# Side-chain replacements in a minibinder against acireductone dioxygenase

## Starting design

The starting design is a 71-residue minibinder that lays its second helix against a helix and nearby loops of acireductone dioxygenase from Yersinia enterocolitica serotype O:8 / biotype 1B. All structures and binding effects described here are computed predictions, not experimental findings.

Target sequence: MSGLTIFSDEQPEQPLWQSRDAEEIQQQLTAIGVRFERWQADRELGENPQPDAVIAAYQHEIDRLVAEKGYQSWDVISMRPDNEQREVLREKFLSEHTHGEDEVRFFVEGAGLFCLHLNSKIYQILCEKNDLLSVPADTPHWFDMGSKPNFTAIRVFDNPEGWVARFTGDKIADSYPRLD

Starting binder sequence: SRRLAQLAGQLIELYRQLREAGRYNPDPEPGESEEDREKRVAAAKEHFARLMAEYREVLKQYFAQEEKDAQ

Predicted structure:
Amino acid sequence: MSGLTIFSDEQPEQPLWQSRDAEEIQQQLTAIGVRFERWQADRELGENPQPDAVIAAYQHEIDRLVAEKGYQSWDVISMRPDNEQREVLREKFLSEHTHGEDEVRFFVEGAGLFCLHLNSKIYQILCEKNDLLSVPADTPHWFDMGSKPNFTAIRVFDNPEGWVARFTGDKIADSYPRLD
Amino acid sequence: SRRLAQLAGQLIELYRQLREAGRYNPDPEPGESEEDREKRVAAAKEHFARLMAEYREVLKQYFAQEEKDAQ
């Protein structure tokens, strides 16, 4: 189901540690300041849900995050396997980047691979439905949606202003395993 | 519960106001001086921040009441 694989940022060929146990995954990520929790993504959304419908269905969850930490904006990111731009978007998100603000992602459908670069390691996190994952401010990371992406995630930010990803220019993501 | 429903009603109205307050135009309007734009944008941001603070405060009450009702 969910998974965590940890690599050295210098030796991508051999994992340092792996687990699919949610408690073990949470313990590892908490130790580095990354929130990982399993919430309930149990609302029916239909086959191709629109962003406003996803937000309405999960407003309670978004409101919990806002109450808890003062997040101020949110959106929906989704991808279907028949999207003609899927390959271009995959390559964009595979480029290592940072954000100056905290971001939380809640997967309500499907899966994706988050890779966080910190502490001289790569934390490769297979996120799936029910997973809530933080991306702390200024953490270099990338996201692999796969060659046949089929996911819906809610993103929540602690700044409503339109700052964008700052791409590091580092090709390090090319050295690590992809979803497929 | 009745209290939870009252708080939900407040949240619905505050959310509506937040969506409207977030629709301000940050770019210069025709004929608008930079000084006037700065004042307009600052006022809009302040208004949004006040609504967000109120929304968050009511949310805290809502979740506290929800927890009580679940006991």

Along binder helix 2, Y55 hydrogen-bonds to target D63, and E66 to target H60. Between them, L59 and F63 cover target D63 and A67, with L59 also reaching V66 and F63 reaching H60 and R64. Binder R56 hydrogen-bonds to the backbone at the end of that target helix.

Toward the other end of helix 2, M52 rests on target Q72, F48 rests on target P160, and K45 forms a salt bridge with target E161. Helix 1 contributes Y15, which lies against target Q59 and W74. Each round modifies the incumbent, the best design so far.

## Round 1: K45R and K68R

Computed scoring places the variant with K45R and K68R above the starting design, and it becomes the incumbent. Binder R45 keeps the salt bridge to target E161, while position 68 has no lasting contact before or after. Binder Y24 now leans on E161, and R56 loses its bond to the backbone of target A67. Arginine's broader charged group may suit E161, but neither replacement is tested alone.

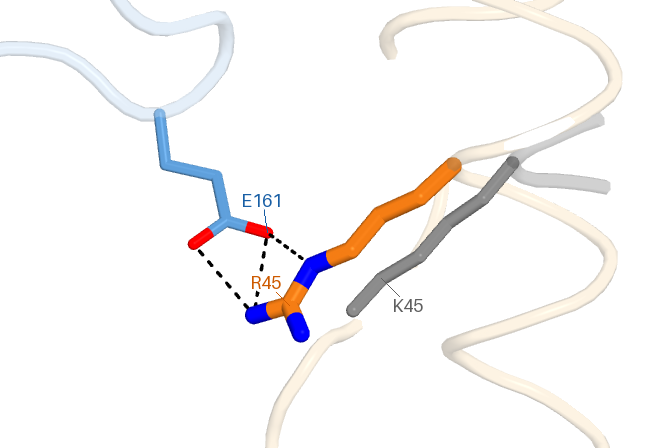
K45R beside target E161, with the old side chain in gray, the new one in orange and the target in blue. Only one of the repeated predictions is pictured each time, with dashes for its possible hydrogen bonds; the text goes by what most predictions agree on, which may be fewer bonds.

## Round 2: Y55L and L59Q

With Y55L and L59Q, the predicted interaction suffers greatly, and the incumbent stays. The variant cannot be placed reliably on the target. Leucine cannot make tyrosine's hydrogen bond to target D63, and glutamine would bring a polar amide to target V66 and A67. Either could be responsible.

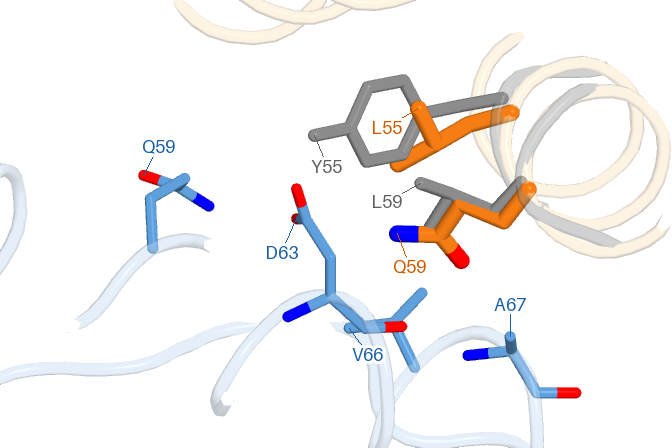
Y55L and L59Q laid onto the earlier pose, with target Q59, D63, V66 and A67.

## Round 3: V58I

Once V58I is introduced, the modelled interaction strengthens, and the replacement is kept. Neither side chain at this helix 2 position holds a contact with the target. Elsewhere, binder E66 gains a salt bridge to target R64, and binder R56 trades a backbone bond at target K69 for one at A67. The benefit is presumably indirect, perhaps arising from how the helix sits.

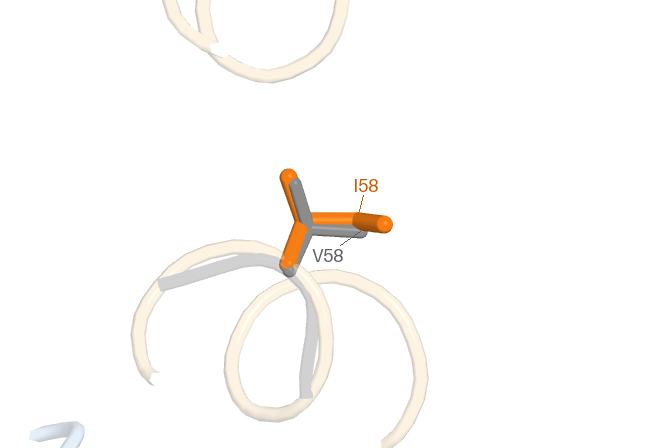
V58I, with no target residue near enough to be drawn.

## Round 4: Y15R and D27E

The change to Y15R and D27E gives a tighter predicted hold, and both are carried forward. On helix 1, R15 still lies against target Q59 but exchanges the contact with W74 for a salt bridge to D63. Binder Y55 gains packing against target V66, and R56 loses its bond to target A67. Binder loop position 27 stays out of steady contact, so the new charge pair is the likelier cause, though the round does not isolate it.

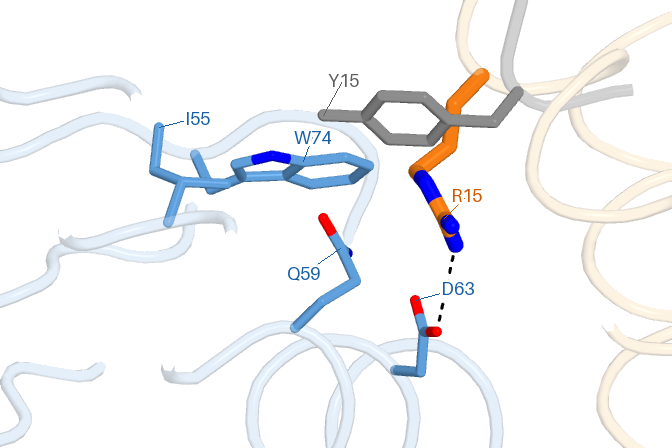
Y15R with target I55, Q59, D63 and W74.

## Round 5: F48L and E66R

After F48L and E66R, the predicted affinity is far lower, and both are discarded. The smaller L48 loses the ring's contact with target P160. Binder R66 still hydrogen-bonds to target H60, but the salt bridge to target R64 is gone, and the two now carry like charges. Lost packing and unfavorable charge may both contribute.

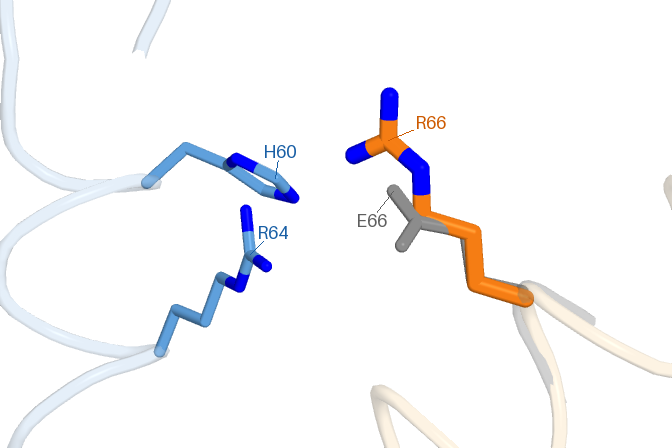
E66R with target H60 and R64.

## Round 6: R15M and M52L

Scoring puts R15M with M52L far below the incumbent in predicted binding, so neither is kept. Binder M15 lies against target W74, giving up Q59 and the salt bridge to D63. Binder L52 retains the contact with target Q72, and added contacts from Y55 and R56 do not compensate. The lost charge pair is a plausible cause, but a cost from branched leucine cannot be excluded.

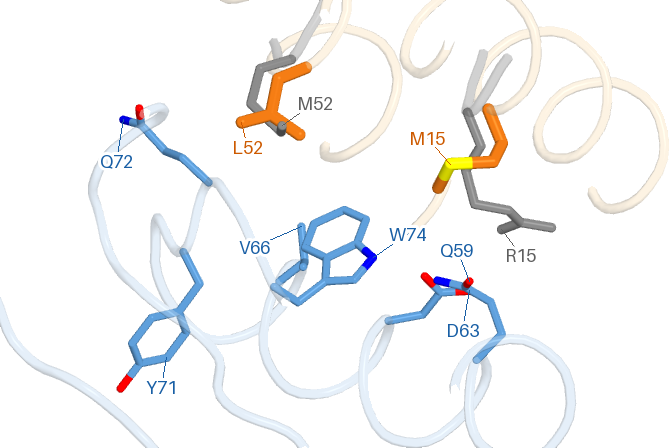
R15M and M52L with target Q59, D63, Q72 and W74.

## Round 7: R19A

The computed interaction is essentially unaffected by R19A, and the incumbent keeps R19. Neither residue at this helix 1 position engages the target consistently, which probably explains why shortening the side chain matters so little.

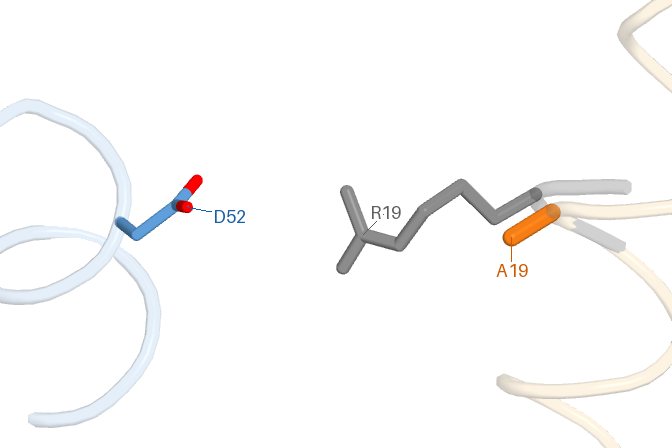
R19A with target D52.

## Round 8: F63D

Once F63D is introduced, the predicted interaction weakens sharply, and the replacement is rejected. No dependable pose emerges. The binder's phenyl ring spans target H60, D63, R64 and A67. Aspartate would cover much less of that surface and put a negative charge near the target's own D63.

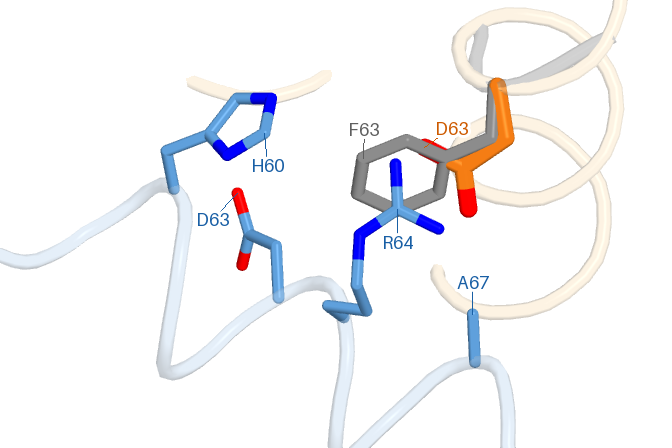
F63D laid onto the earlier pose, with target H60, D63, R64 and A67.

## Round 9: R15Q and R56Y

R15Q and R56Y together leave the modelled hold much looser, and the incumbent stands. Binder Q15 still touches target Q59 but, being neutral, forms no salt bridge with D63. Binder Y56 lies across target V66, A67 and G70 without arginine's backbone bonds to V66 and K69. Polar contacts disappear at both sites, and this round cannot apportion the cost.

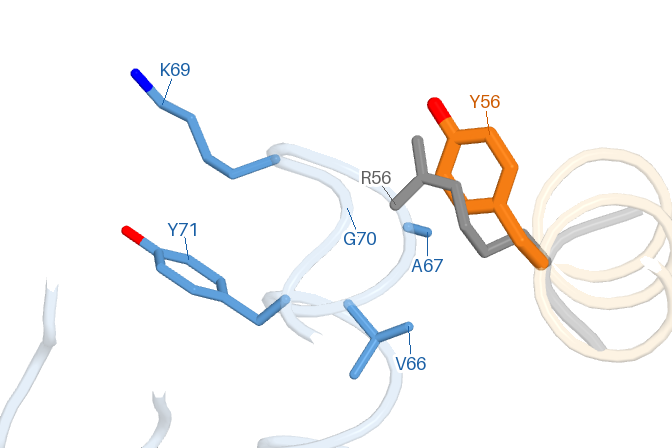
R56Y with target V66, A67, K69, G70 and Y71.

## Round 10: Y55F

After Y55F, the expected affinity is lower, so tyrosine stays. The ring still meets target V66, but removing the hydroxyl removes the hydrogen bond to target D63. New bonds from binder R56 to the target backbone at A67 and E68 do not make up the difference, which suggests that the hydroxyl itself contributes.

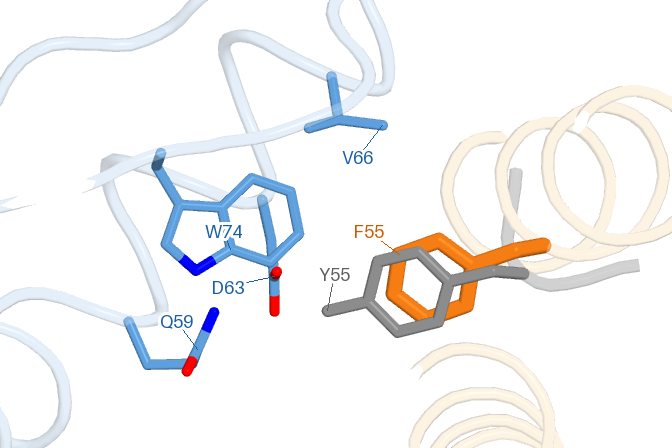
Y55F with target Q59, D63, V66 and W74.

## Round 11: G22I

Computed scoring places G22I above the incumbent, and it is adopted. Glycine at this helix 1 position makes no stable target contact, whereas isoleucine reaches target P160, which binder F48 also touches. Fuller burial of the nonpolar proline ring is a likely reason for the gain.

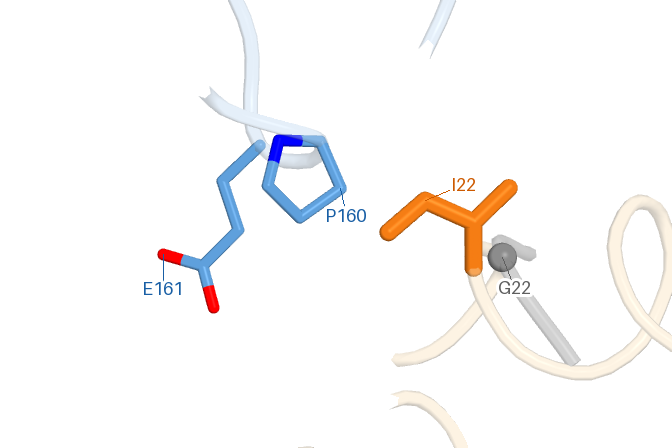
G22I with target P160 and E161.

## Round 12: Y55W

The predicted interaction suffers badly with Y55W, which is dropped. The model finds no reliable placement for the variant. The larger indole may not fit where tyrosine meets target V66, and its NH is unlikely to reach target D63 as the hydroxyl does.

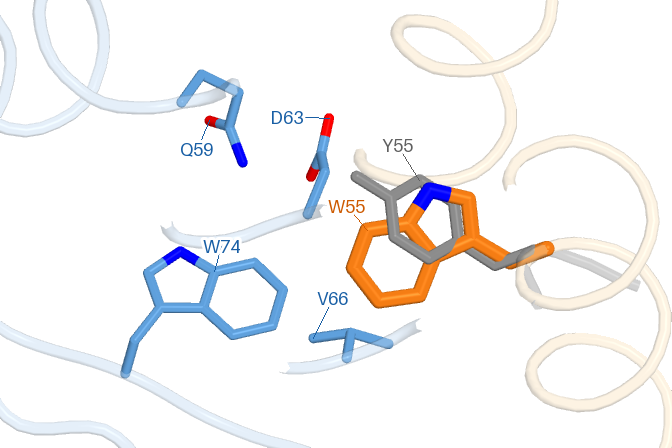
Y55W with target Q59, D63, V66 and W74.

## Round 13: F63Y

With F63Y in place, the modelled interaction weakens greatly, and phenylalanine is retained. Of the target residues beneath the original ring, tyrosine keeps only A67. Binder E66 also loses its hydrogen bond to target H60, although Y55 gains packing against target D63. The site apparently cannot accommodate the added hydroxyl without displacing the ring.

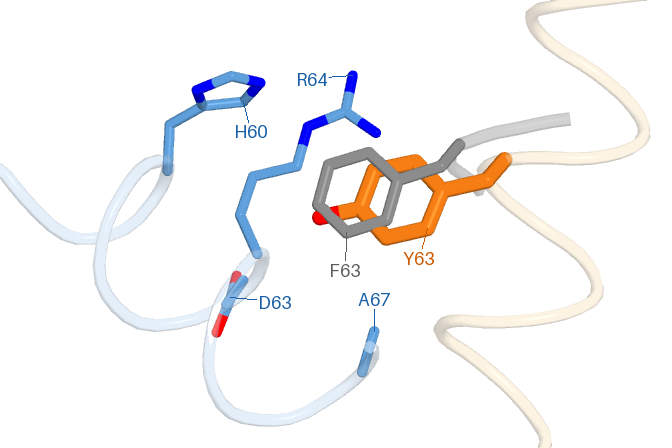
F63Y with target H60, D63, R64 and A67.

## Round 14: R56L

R56L makes the predicted hold neither appreciably tighter nor looser, and the incumbent keeps R56. That arginine bonds to the backbone of target V66, G70 and Y71 and rests on G70, while leucine simply lies against V66. The hydrogen bonds may bring little net benefit, since they replace bonds to water, or leucine's packing may offset their loss.

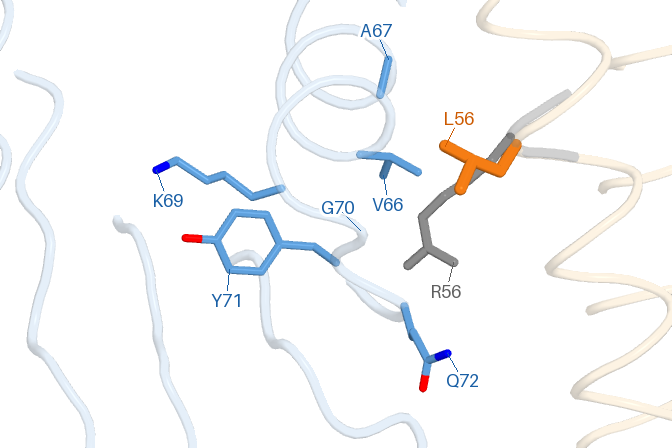
R56L with target V66, A67, G70 and Y71.

## Round 15: E66N

After E66N, the computed affinity is much lower, and the replacement is set aside. Glutamate both touches and hydrogen-bonds to target H60 and pairs with target R64, whereas the shorter, neutral asparagine holds neither. Packing of binder Y24 against target E161, and of binder R56 against target G70, also lapses. As in round 5, the result fits a need for negative charge here, probably with glutamate's reach.

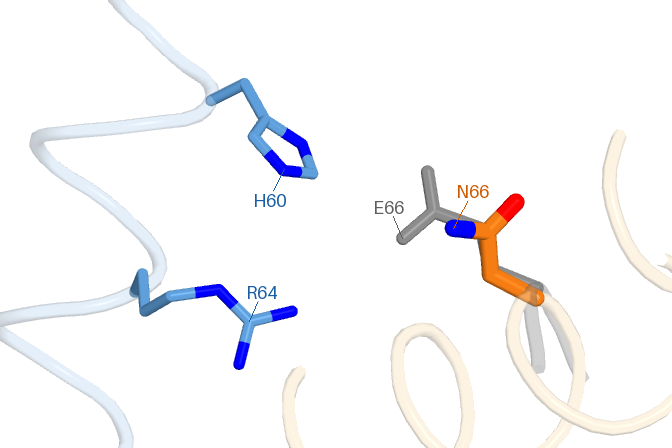
E66N with target H60 and R64.

## Round 16: R15K

Scoring places R15K below the incumbent in predicted binding, so arginine remains. Lysine keeps the charge but only grazes target Q59 and makes no salt bridge to D63. Binder I22 and Y24 lose their packing against target P160 and E161, and binder R56 rearranges its contacts. Charge alone seems insufficient, and arginine's longer, flat-ended side chain probably matters.

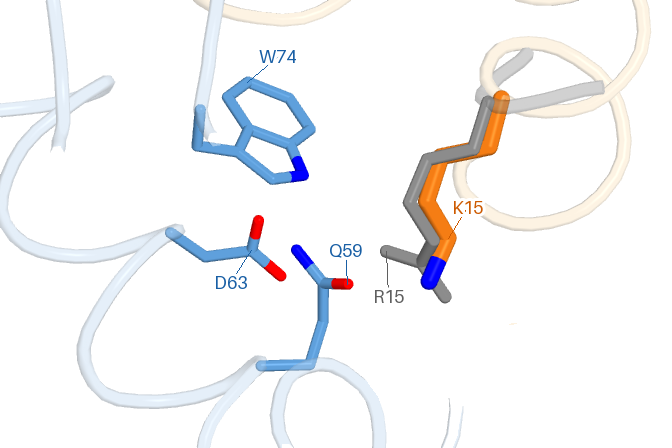
R15K with target Q59, D63 and W74.

## Final design

The best design is the incumbent from round 11, carrying Y15R, G22I, D27E, K45R, V58I and K68R. Its predicted binding is far better than that of the starting design, and its interface is modelled with confidence.

Final binder sequence: SRRLAQLAGQLIELRRQLREAIRYNPEPEPGESEEDREKRVAAAREHFARLMAEYREILKQYFAQEERDAQ

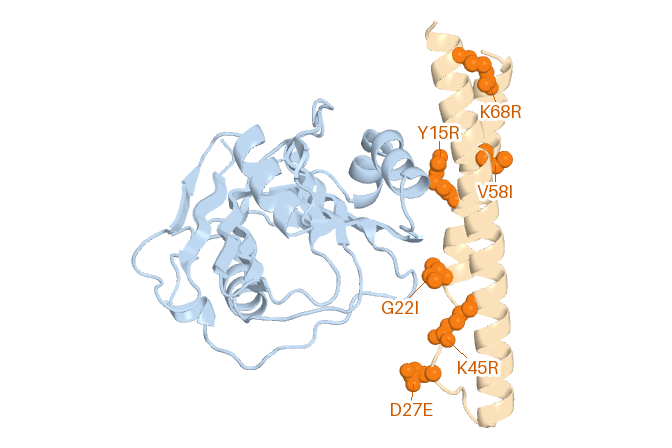
The final complex, with the target in pale blue, the binder in pale orange and side chains that differ from the start as orange spheres.

## What the target wants from a binder

Against the target helix, the predictions favor a nonpolar center flanked by matched charges. Binder position 63 prefers phenylalanine, beside L59, whose role is not tested alone. Position 55 prefers tyrosine, with its ring on target V66 and its hydroxyl on target D63. On the flanks, arginine at binder 15 pairs with target D63, and glutamate at binder 66 engages target H60 and R64.

At the target loop, the favored design covers P160 with nonpolar I22 and F48 and meets E161 with R45 and Y24. Only I22 is isolated as a gain there. Binder M52 rests on target Q72, but its separate contribution is unknown. Binder position 56 accepts leucine despite arginine's hydrogen bonds, and position 19 accepts alanine.

The predictions argue against aspartate or tyrosine at binder 63, tryptophan or loss of the hydroxyl at 55, removal of the acid at 66, and lysine as a substitute for arginine at 15.